The target is a Sel1 repeat family protein from an Acidobacteriota bacterium.

Target sequence: MRVGRTHLLFCALALLLISLSPARADLEAGKRAYDQGDYATALKELRPMAEQGDTQAQTLLGIMYNRGRGVPFDVGQAMKWYKAAADQGNAEAQCYLGAMYLKRDTAQGLKLLKLSAQQGDADAYLILGMAYMNLKEASQDVVQADMWLRLAAEQSVPLAATQRDKLESRMSRDQVAKAAALAAAWKPTAGAGSSAKKKD

Starting nanobody, numbered sequentially along the chain: DVQLVESGGGLVQPGGSLRLSCAASESRKSFLVMAWYRQGPGEQRELVAVIFGNDYTNYADSVKGRFTISRDNAKNMVYLLMSNLRPEDTAVYYCNRDNEPPWGQGTQVTVSS

The predicted pose of the binder on its target:
Amino acid sequence: MRVGRTHLLFCALALLLISLSPARADLEAGKRAYDQGDYATALKELRPMAEQGDTQAQTLLGIMYNRGRGVPFDVGQAMKWYKAAADQGNAEAQCYLGAMYLKRDTAQGLKLLKLSAQQGDADAYLILGMAYMNLKEASQDVVQADMWLRLAAEQSVPLAATQRDKLESRMSRDQVAKAAALAAAWKPTAGAGSSAKKKD
Amino acid sequence: DVQLVESGGGLVQPGGSLRLSCAASESRKSFLVMAWYRQGPGEQRELVAVIFGNDYTNYADSVKGRFTISRDNAKNMVYLLMSNLRPEDTAVYYCNRDNEPPWGQGTQVTVSS
């Protein structure tokens, strides 16, 4: 009985402390506030969640710093929060961080974008296609560019079909055929909902 | 709701310069990619310049070396600096993420012939 009462008292005190705690941060409330332009509320809800490791909150906080919304504009902070989410495998953050790296460290940018693309993030397909269009490379780069633009266009990503058609108008038939084959062979390996069938 | 407000157009002589501005409200994804389009009289709307990430850019062949797209994330603005303008650059210029609605009113650029 004493152990039970002491245990019940600690449990009751813990429950009371939880009920008396400040209102808990709410990821969904933070996202709604951001969408409504209430950036003060968005920051209040998202920052504690981001600090606790929530990758969606980390990504959105990174966007807030990259846009100066609710916080002063700060690219360093934006990249820090995107990196925190990207290191945990968040595809959207990998895409944003990858895009930011393209001119700073092209190899790292492409790596991050490919990690995002491996999860089926179609925005990463578009950014990869556009990145390869801008590299100073031979016909190999136009084939890579077209492969990624084809994948993005299949997912109806904005801009993708227009960029694909423009690029293909400058490519040989052999180059287009190679890009189409690469796109057809592409299979996201995580989170995409489609996997190669396993054969023994 | 996305609102796109283009400005900075006008009448210029061949060889002149203009700087177009785009104020865009955005969804969470909207500043990953932004683009300028133009539509000449009786023509289809065409892509002119794209900016993605903070500073990676791509241009239509017809404007490469003459036009520069840039952005100021602190002001949430995207710009198109147009130099060495030609009569064939005459068009209404639009900013957007995609070649689909919503469109702003655009800004008219007229290069006298």

All structures and binding effects here are computed, and none comes from an experiment.

## Step 1: Two loops

Q: What happens with G53R and D55Y in CDR2, plus N99F in CDR3?

A: The trio ranks far worse than the start. Binder Asp55 originally hydrogen-bonds through its backbone to target Lys103, while the other two positions only graze the target. The variant has no reliable pose, so its contacts cannot explain the result.

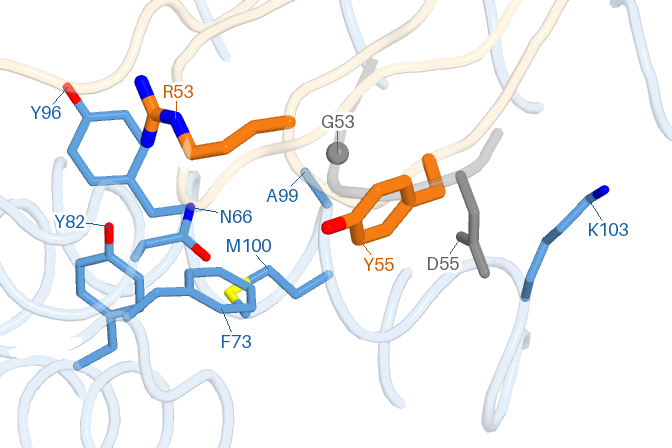
D55Y and G53R overlaid on the earlier pose near target Ala99 and Lys103, with old side chains gray, new ones orange and target residues blue. In every panel, a dashed line is a polar contact in that particular model; a bond that most other predictions lack is treated as absent in the text.

## Step 2: An isomer

Q: Does L32I in CDR1 matter?

A: It is predicted to boost binding greatly and becomes the current lead. Isoleucine keeps leucine's contacts with target Tyr96 and Asp123 but loses Ile127. Meanwhile, binder Phe31 reaches target Ala99, and binder Phe52 shifts toward target Leu126. Branching nearer the backbone may help seat both loops.

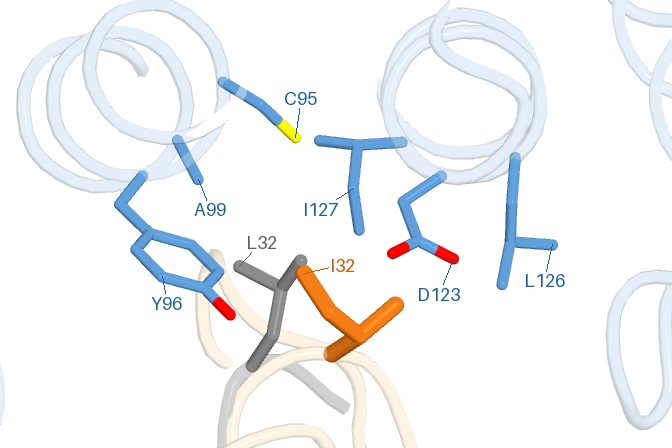
L32I with target Tyr96, Asp123 and Ile127.

## Step 3: Valine, glutamine, tryptophan

Q: How does R28V in CDR1 fare alongside N54Q and Y56W in CDR2?

A: The set is expected to reduce affinity. Val28 adds contact with target Tyr96, and Trp56 spreads across the target from Leu102 to Leu135, but Gln54 loses asparagine's packing against target Leu102. No single mutation can be blamed.

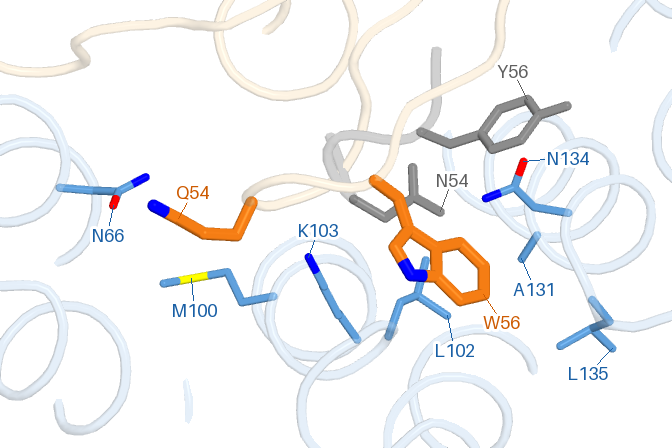
Y56W and N54Q with target Leu102, Lys103, Asn134 and Leu135.

## Step 4: Removing an acid

Q: What does D98A do in CDR3?

A: It ranks better and joins the current lead. Aspartate rests against target Pro158, whereas alanine forms a backbone hydrogen bond with target Leu159 in a shifted pose. This nonpolar patch probably suits a methyl group better than a charge.

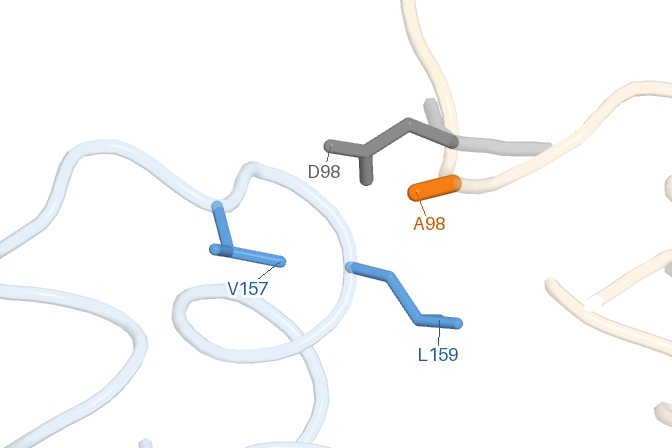
D98A near target Val157 and Leu159, with the old binder overlaid on the new pose.

## Step 5: Trimming a ring

Q: What about Y56A in CDR2?

A: This is computed to be highly unfavorable. Tyrosine packs against target Leu102, Lys103, Ala131 and Asn134, and hydrogen-bonds to Asn134. Alanine reaches only target Met130, suggesting that the ring is an important anchor.

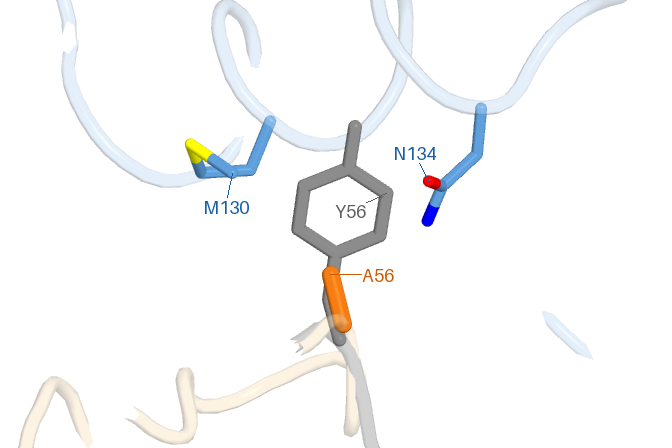
Y56A near target Met130 and Asn134, with the old binder overlaid on the new pose.

## Step 6: Adding a hydroxyl

Q: How does F52Y in CDR2 compare?

A: It is predicted to diminish binding sharply. Phenylalanine lies against target Leu126, Ile127 and Met130, and tyrosine loses Leu126. These greasy side chains likely offer little to compensate for burying a hydroxyl.

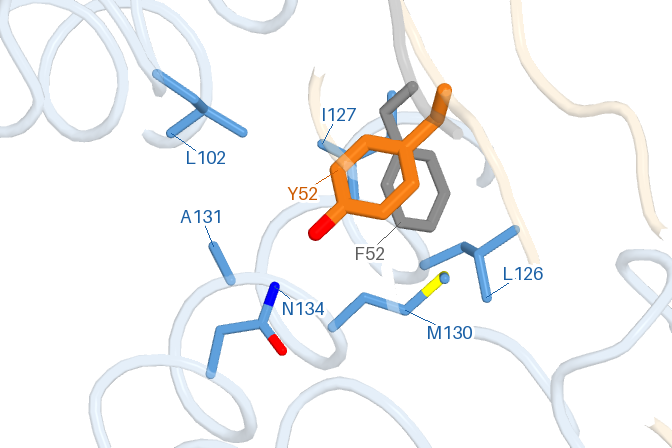
F52Y with target Leu126, Ile127 and Met130.

## Step 7: Proline in CDR1

Q: What follows from S30P?

A: It ranks about level and is not kept. Proline retains serine's contact with target Tyr96 and adds Ile63, but binder Glu26 lets go of target Tyr34. The gains and losses may cancel.

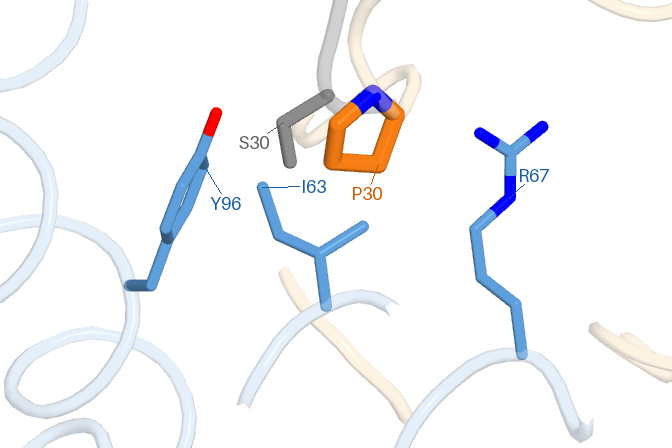
S30P with target Ile63, Arg67 and Tyr96.

## Step 8: Reversing a charge

Q: What is the effect of K29E in CDR1?

A: It is expected to reduce affinity substantially. Lysine only brushes target Arg67, while glutamate forms a salt bridge with it. However, the pose shifts, and binder Glu26 and Arg28 lose target Tyr34 and Lys31, respectively. The rearrangement may cost more than the bridge supplies.

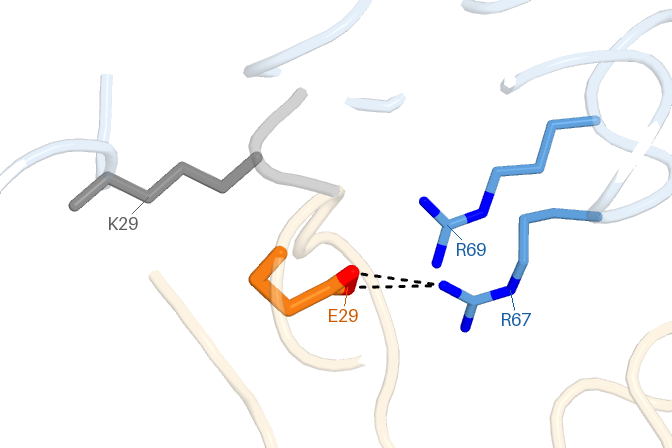
K29E with target Arg67 and Arg69.

## Step 9: Glutamate, serine, leucine

Q: Where do V33E in CDR1 and G53S and Y56L in CDR2 take the design?

A: Together they rank far worse. Glu33 gives up valine's packing against target Leu126, and Leu56 loses tyrosine's hydrogen bond to target Asn134, although Ser53 gains target Ile127. A charge facing a nonpolar surface is a plausible, untested cause.

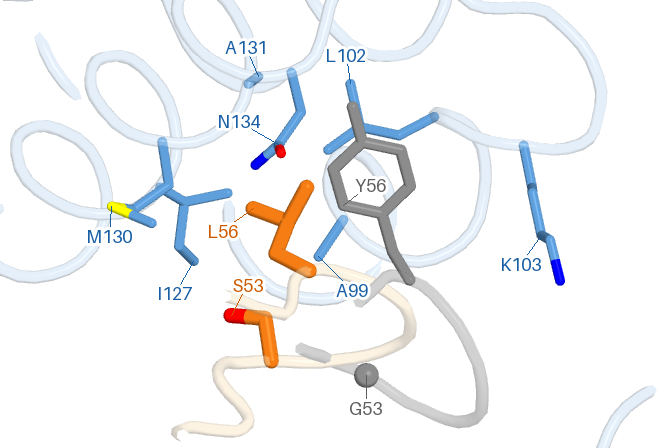
Y56L and G53S with target Leu102, Ile127, Met130 and Asn134.

## Step 10: A ring at position 32

Q: How does I32Y in CDR1 perform?

A: It is predicted to be very harmful. Isoleucine in the current lead nestles among target Cys95, Tyr96, Ala99, Asp123 and Ile127. Tyrosine leaves this pocket for target Arg67, probably because its ring does not fit.

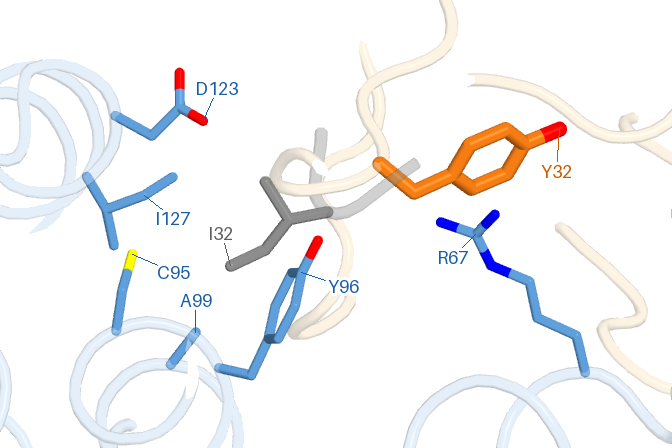
I32Y with target Arg67, Tyr96, Ala99 and Ile127.

## Step 11: Arginine, isoleucine, valine

Q: What comes of K29R in CDR1 with F52I and N58V in CDR2?

A: The combination is expected to enhance affinity, and all three mutations enter the current lead. Arg29 gains a backbone hydrogen bond to target Arg67. Ile52 keeps target Ile127 and trades Leu126 and Met130 for Ala99. Val58 replaces asparagine's hydrogen bonds with packing against target Met130 and Asn134. Compact nonpolar groups may suit this surface, but the credit cannot be divided.

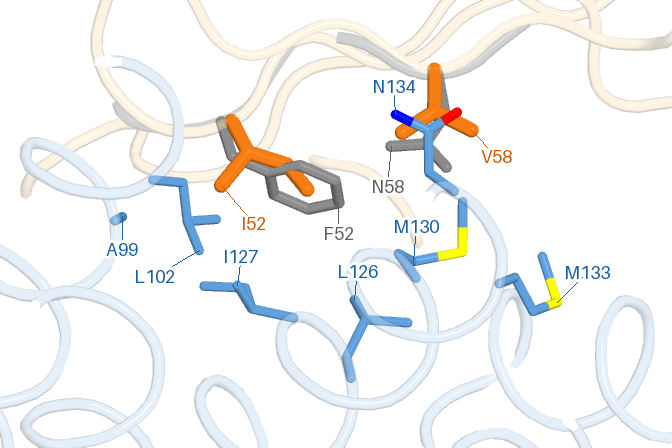
F52I and N58V with target Ala99, Ile127, Met130 and Asn134.

## Step 12: Three loops

Q: What if E26H in CDR1, D55Q in CDR2 and A98Y in CDR3 come together?

A: The result is computed to be strongly unfavorable. His26 loses glutamate's salt bridges to target Arg67 and Arg69 and its hydrogen bond to target Tyr34. Gln55 stays against target Lys103, and Tyr98 gains a hydrogen bond to target Asp123. The lost charge pairing is a likely contributor, though it is not isolated.

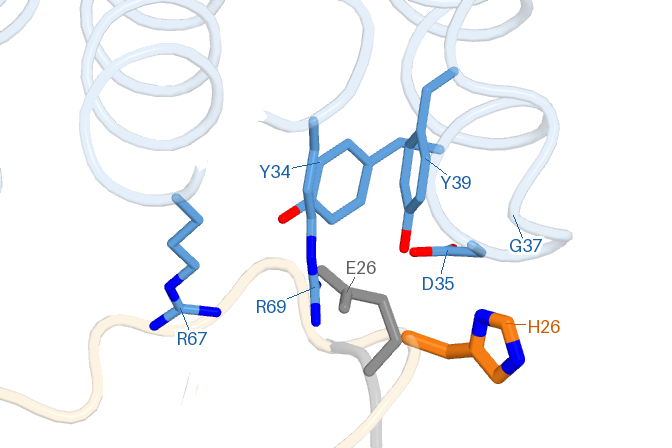
E26H with target Tyr34, Arg67 and Arg69.

## Step 13: Proline revisited

Q: How does S30P behave in the updated lead?

A: Predicted binding is again essentially unchanged, and serine stays. Both residues touch target Ile63 and Tyr96, so proline adds no new partner.

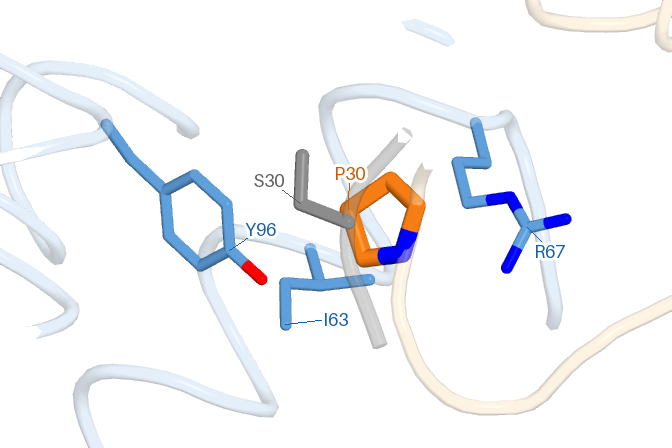
S30P beside target Ile63, Arg67 and Tyr96.

## Step 14: Isoleucine, proline, alanine

Q: What do F31I in CDR1, G53P in CDR2 and P101A in CDR3 do together?

A: They rank much worse. Position 31 leaves target Arg67 for the pocket around target Tyr96 and Ile127, where binder Ile32 loses its hold. Pro53 also meets target Tyr96, while position 101 still makes no lasting contact. The newcomers may be displacing a better occupant.

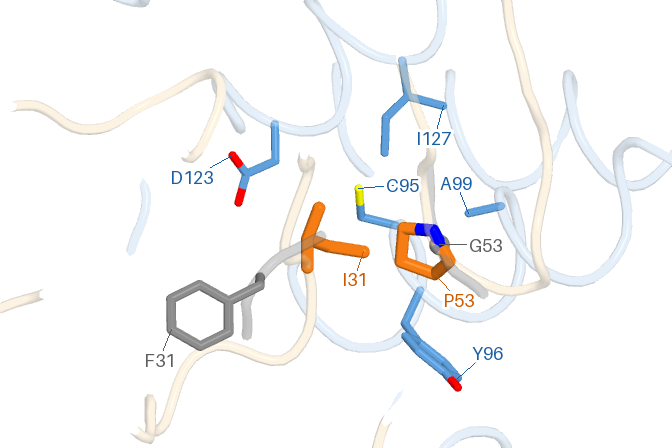
F31I and G53P near target Tyr96 and Ile127, with the old binder overlaid on the new pose.

## Step 15: Tryptophan and arginines

Q: How about R28W in CDR1 with V50R and Y56R in CDR2?

A: They are predicted to diminish binding severely. In the current lead, Arg28 forms a salt bridge with target Asp35, Val50 rests against target Met130, and Tyr56 hydrogen-bonds to target Asn134. No trustworthy pose emerges for the variant, leaving the cause uncertain.

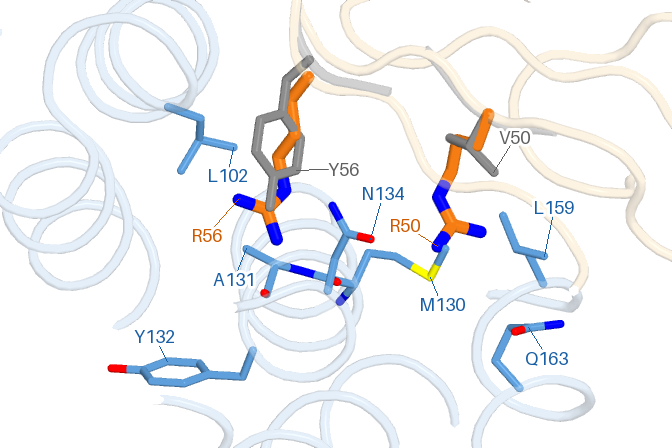
Y56R and V50R overlaid on the earlier pose near target Leu102, Met130 and Asn134.

## Step 16: Phenylalanine in CDR1

Q: What does S30F bring?

A: It is predicted to be harmless but no real help, so it is dropped. Phenylalanine keeps serine's contacts with target Ile63 and Tyr96 and adds a backbone hydrogen bond to Tyr96, while binder Arg28 loses packing against target Asp35.

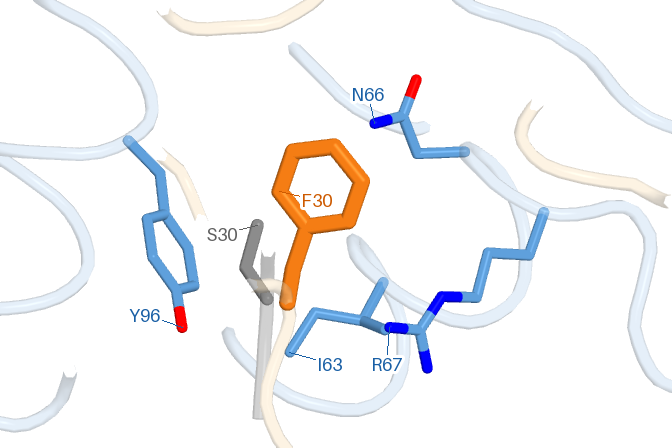
S30F with target Ile63 and Tyr96.

## Step 17: Histidine in CDR1

Q: And S30H?

A: The ranking hardly moves, and serine remains. Histidine adds target Arg67 to the existing contacts, but binder Glu26 loses its hydrogen bond to target Tyr34. Position 30 appears to accept many shapes without rewarding them.

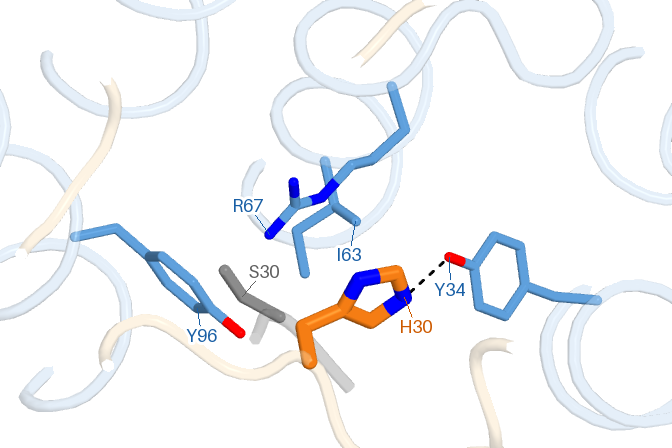
S30H with target Tyr34, Ile63, Arg67 and Tyr96.

## What the target wants

The best design comes from step 11 and carries K29R, L32I, F52I, N58V and D98A. It ranks far better than the start, with a confidently predicted interface.

Final sequence: DVQLVESGGGLVQPGGSLRLSCAASESRRSFIVMAWYRQGPGEQRELVAVIIGNDYTVYADSVKGRFTISRDNAKNMVYLLMSNLRPEDTAVYYCNRANEPPWGQGTQVTVSS

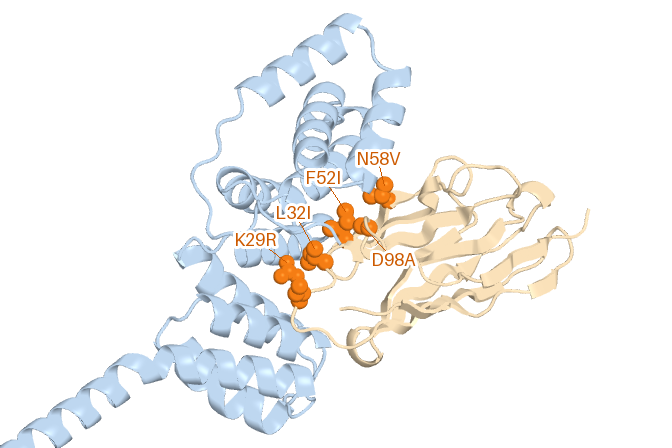
The final complex, with the target pale blue, the binder pale orange and side chains that differ from the start as orange spheres.

The predictions favor compact hydrophobic side chains against the target's helices. The clearest case is binder Ile32, beside target Tyr96, Ala99 and Ile127. Binder Val33, Val50, Ile52 and Val58 continue that surface toward target Leu126 and Met130, though their individual contributions are less certain. Binder position 56 favors tyrosine, which both packs and hydrogen-bonds at target Asn134, and position 98 prefers alanine to aspartate near target Leu159.

The modelled interface also pairs charges: binder Glu26 with target Arg67 and Arg69, and binder Arg28 with target Asp35. Binder position 30 is flexible in what it accepts. The predictions argue against tyrosine at binder positions 32 and 52, trimming position 56 to alanine, and glutamate at position 29, even though it makes a salt bridge.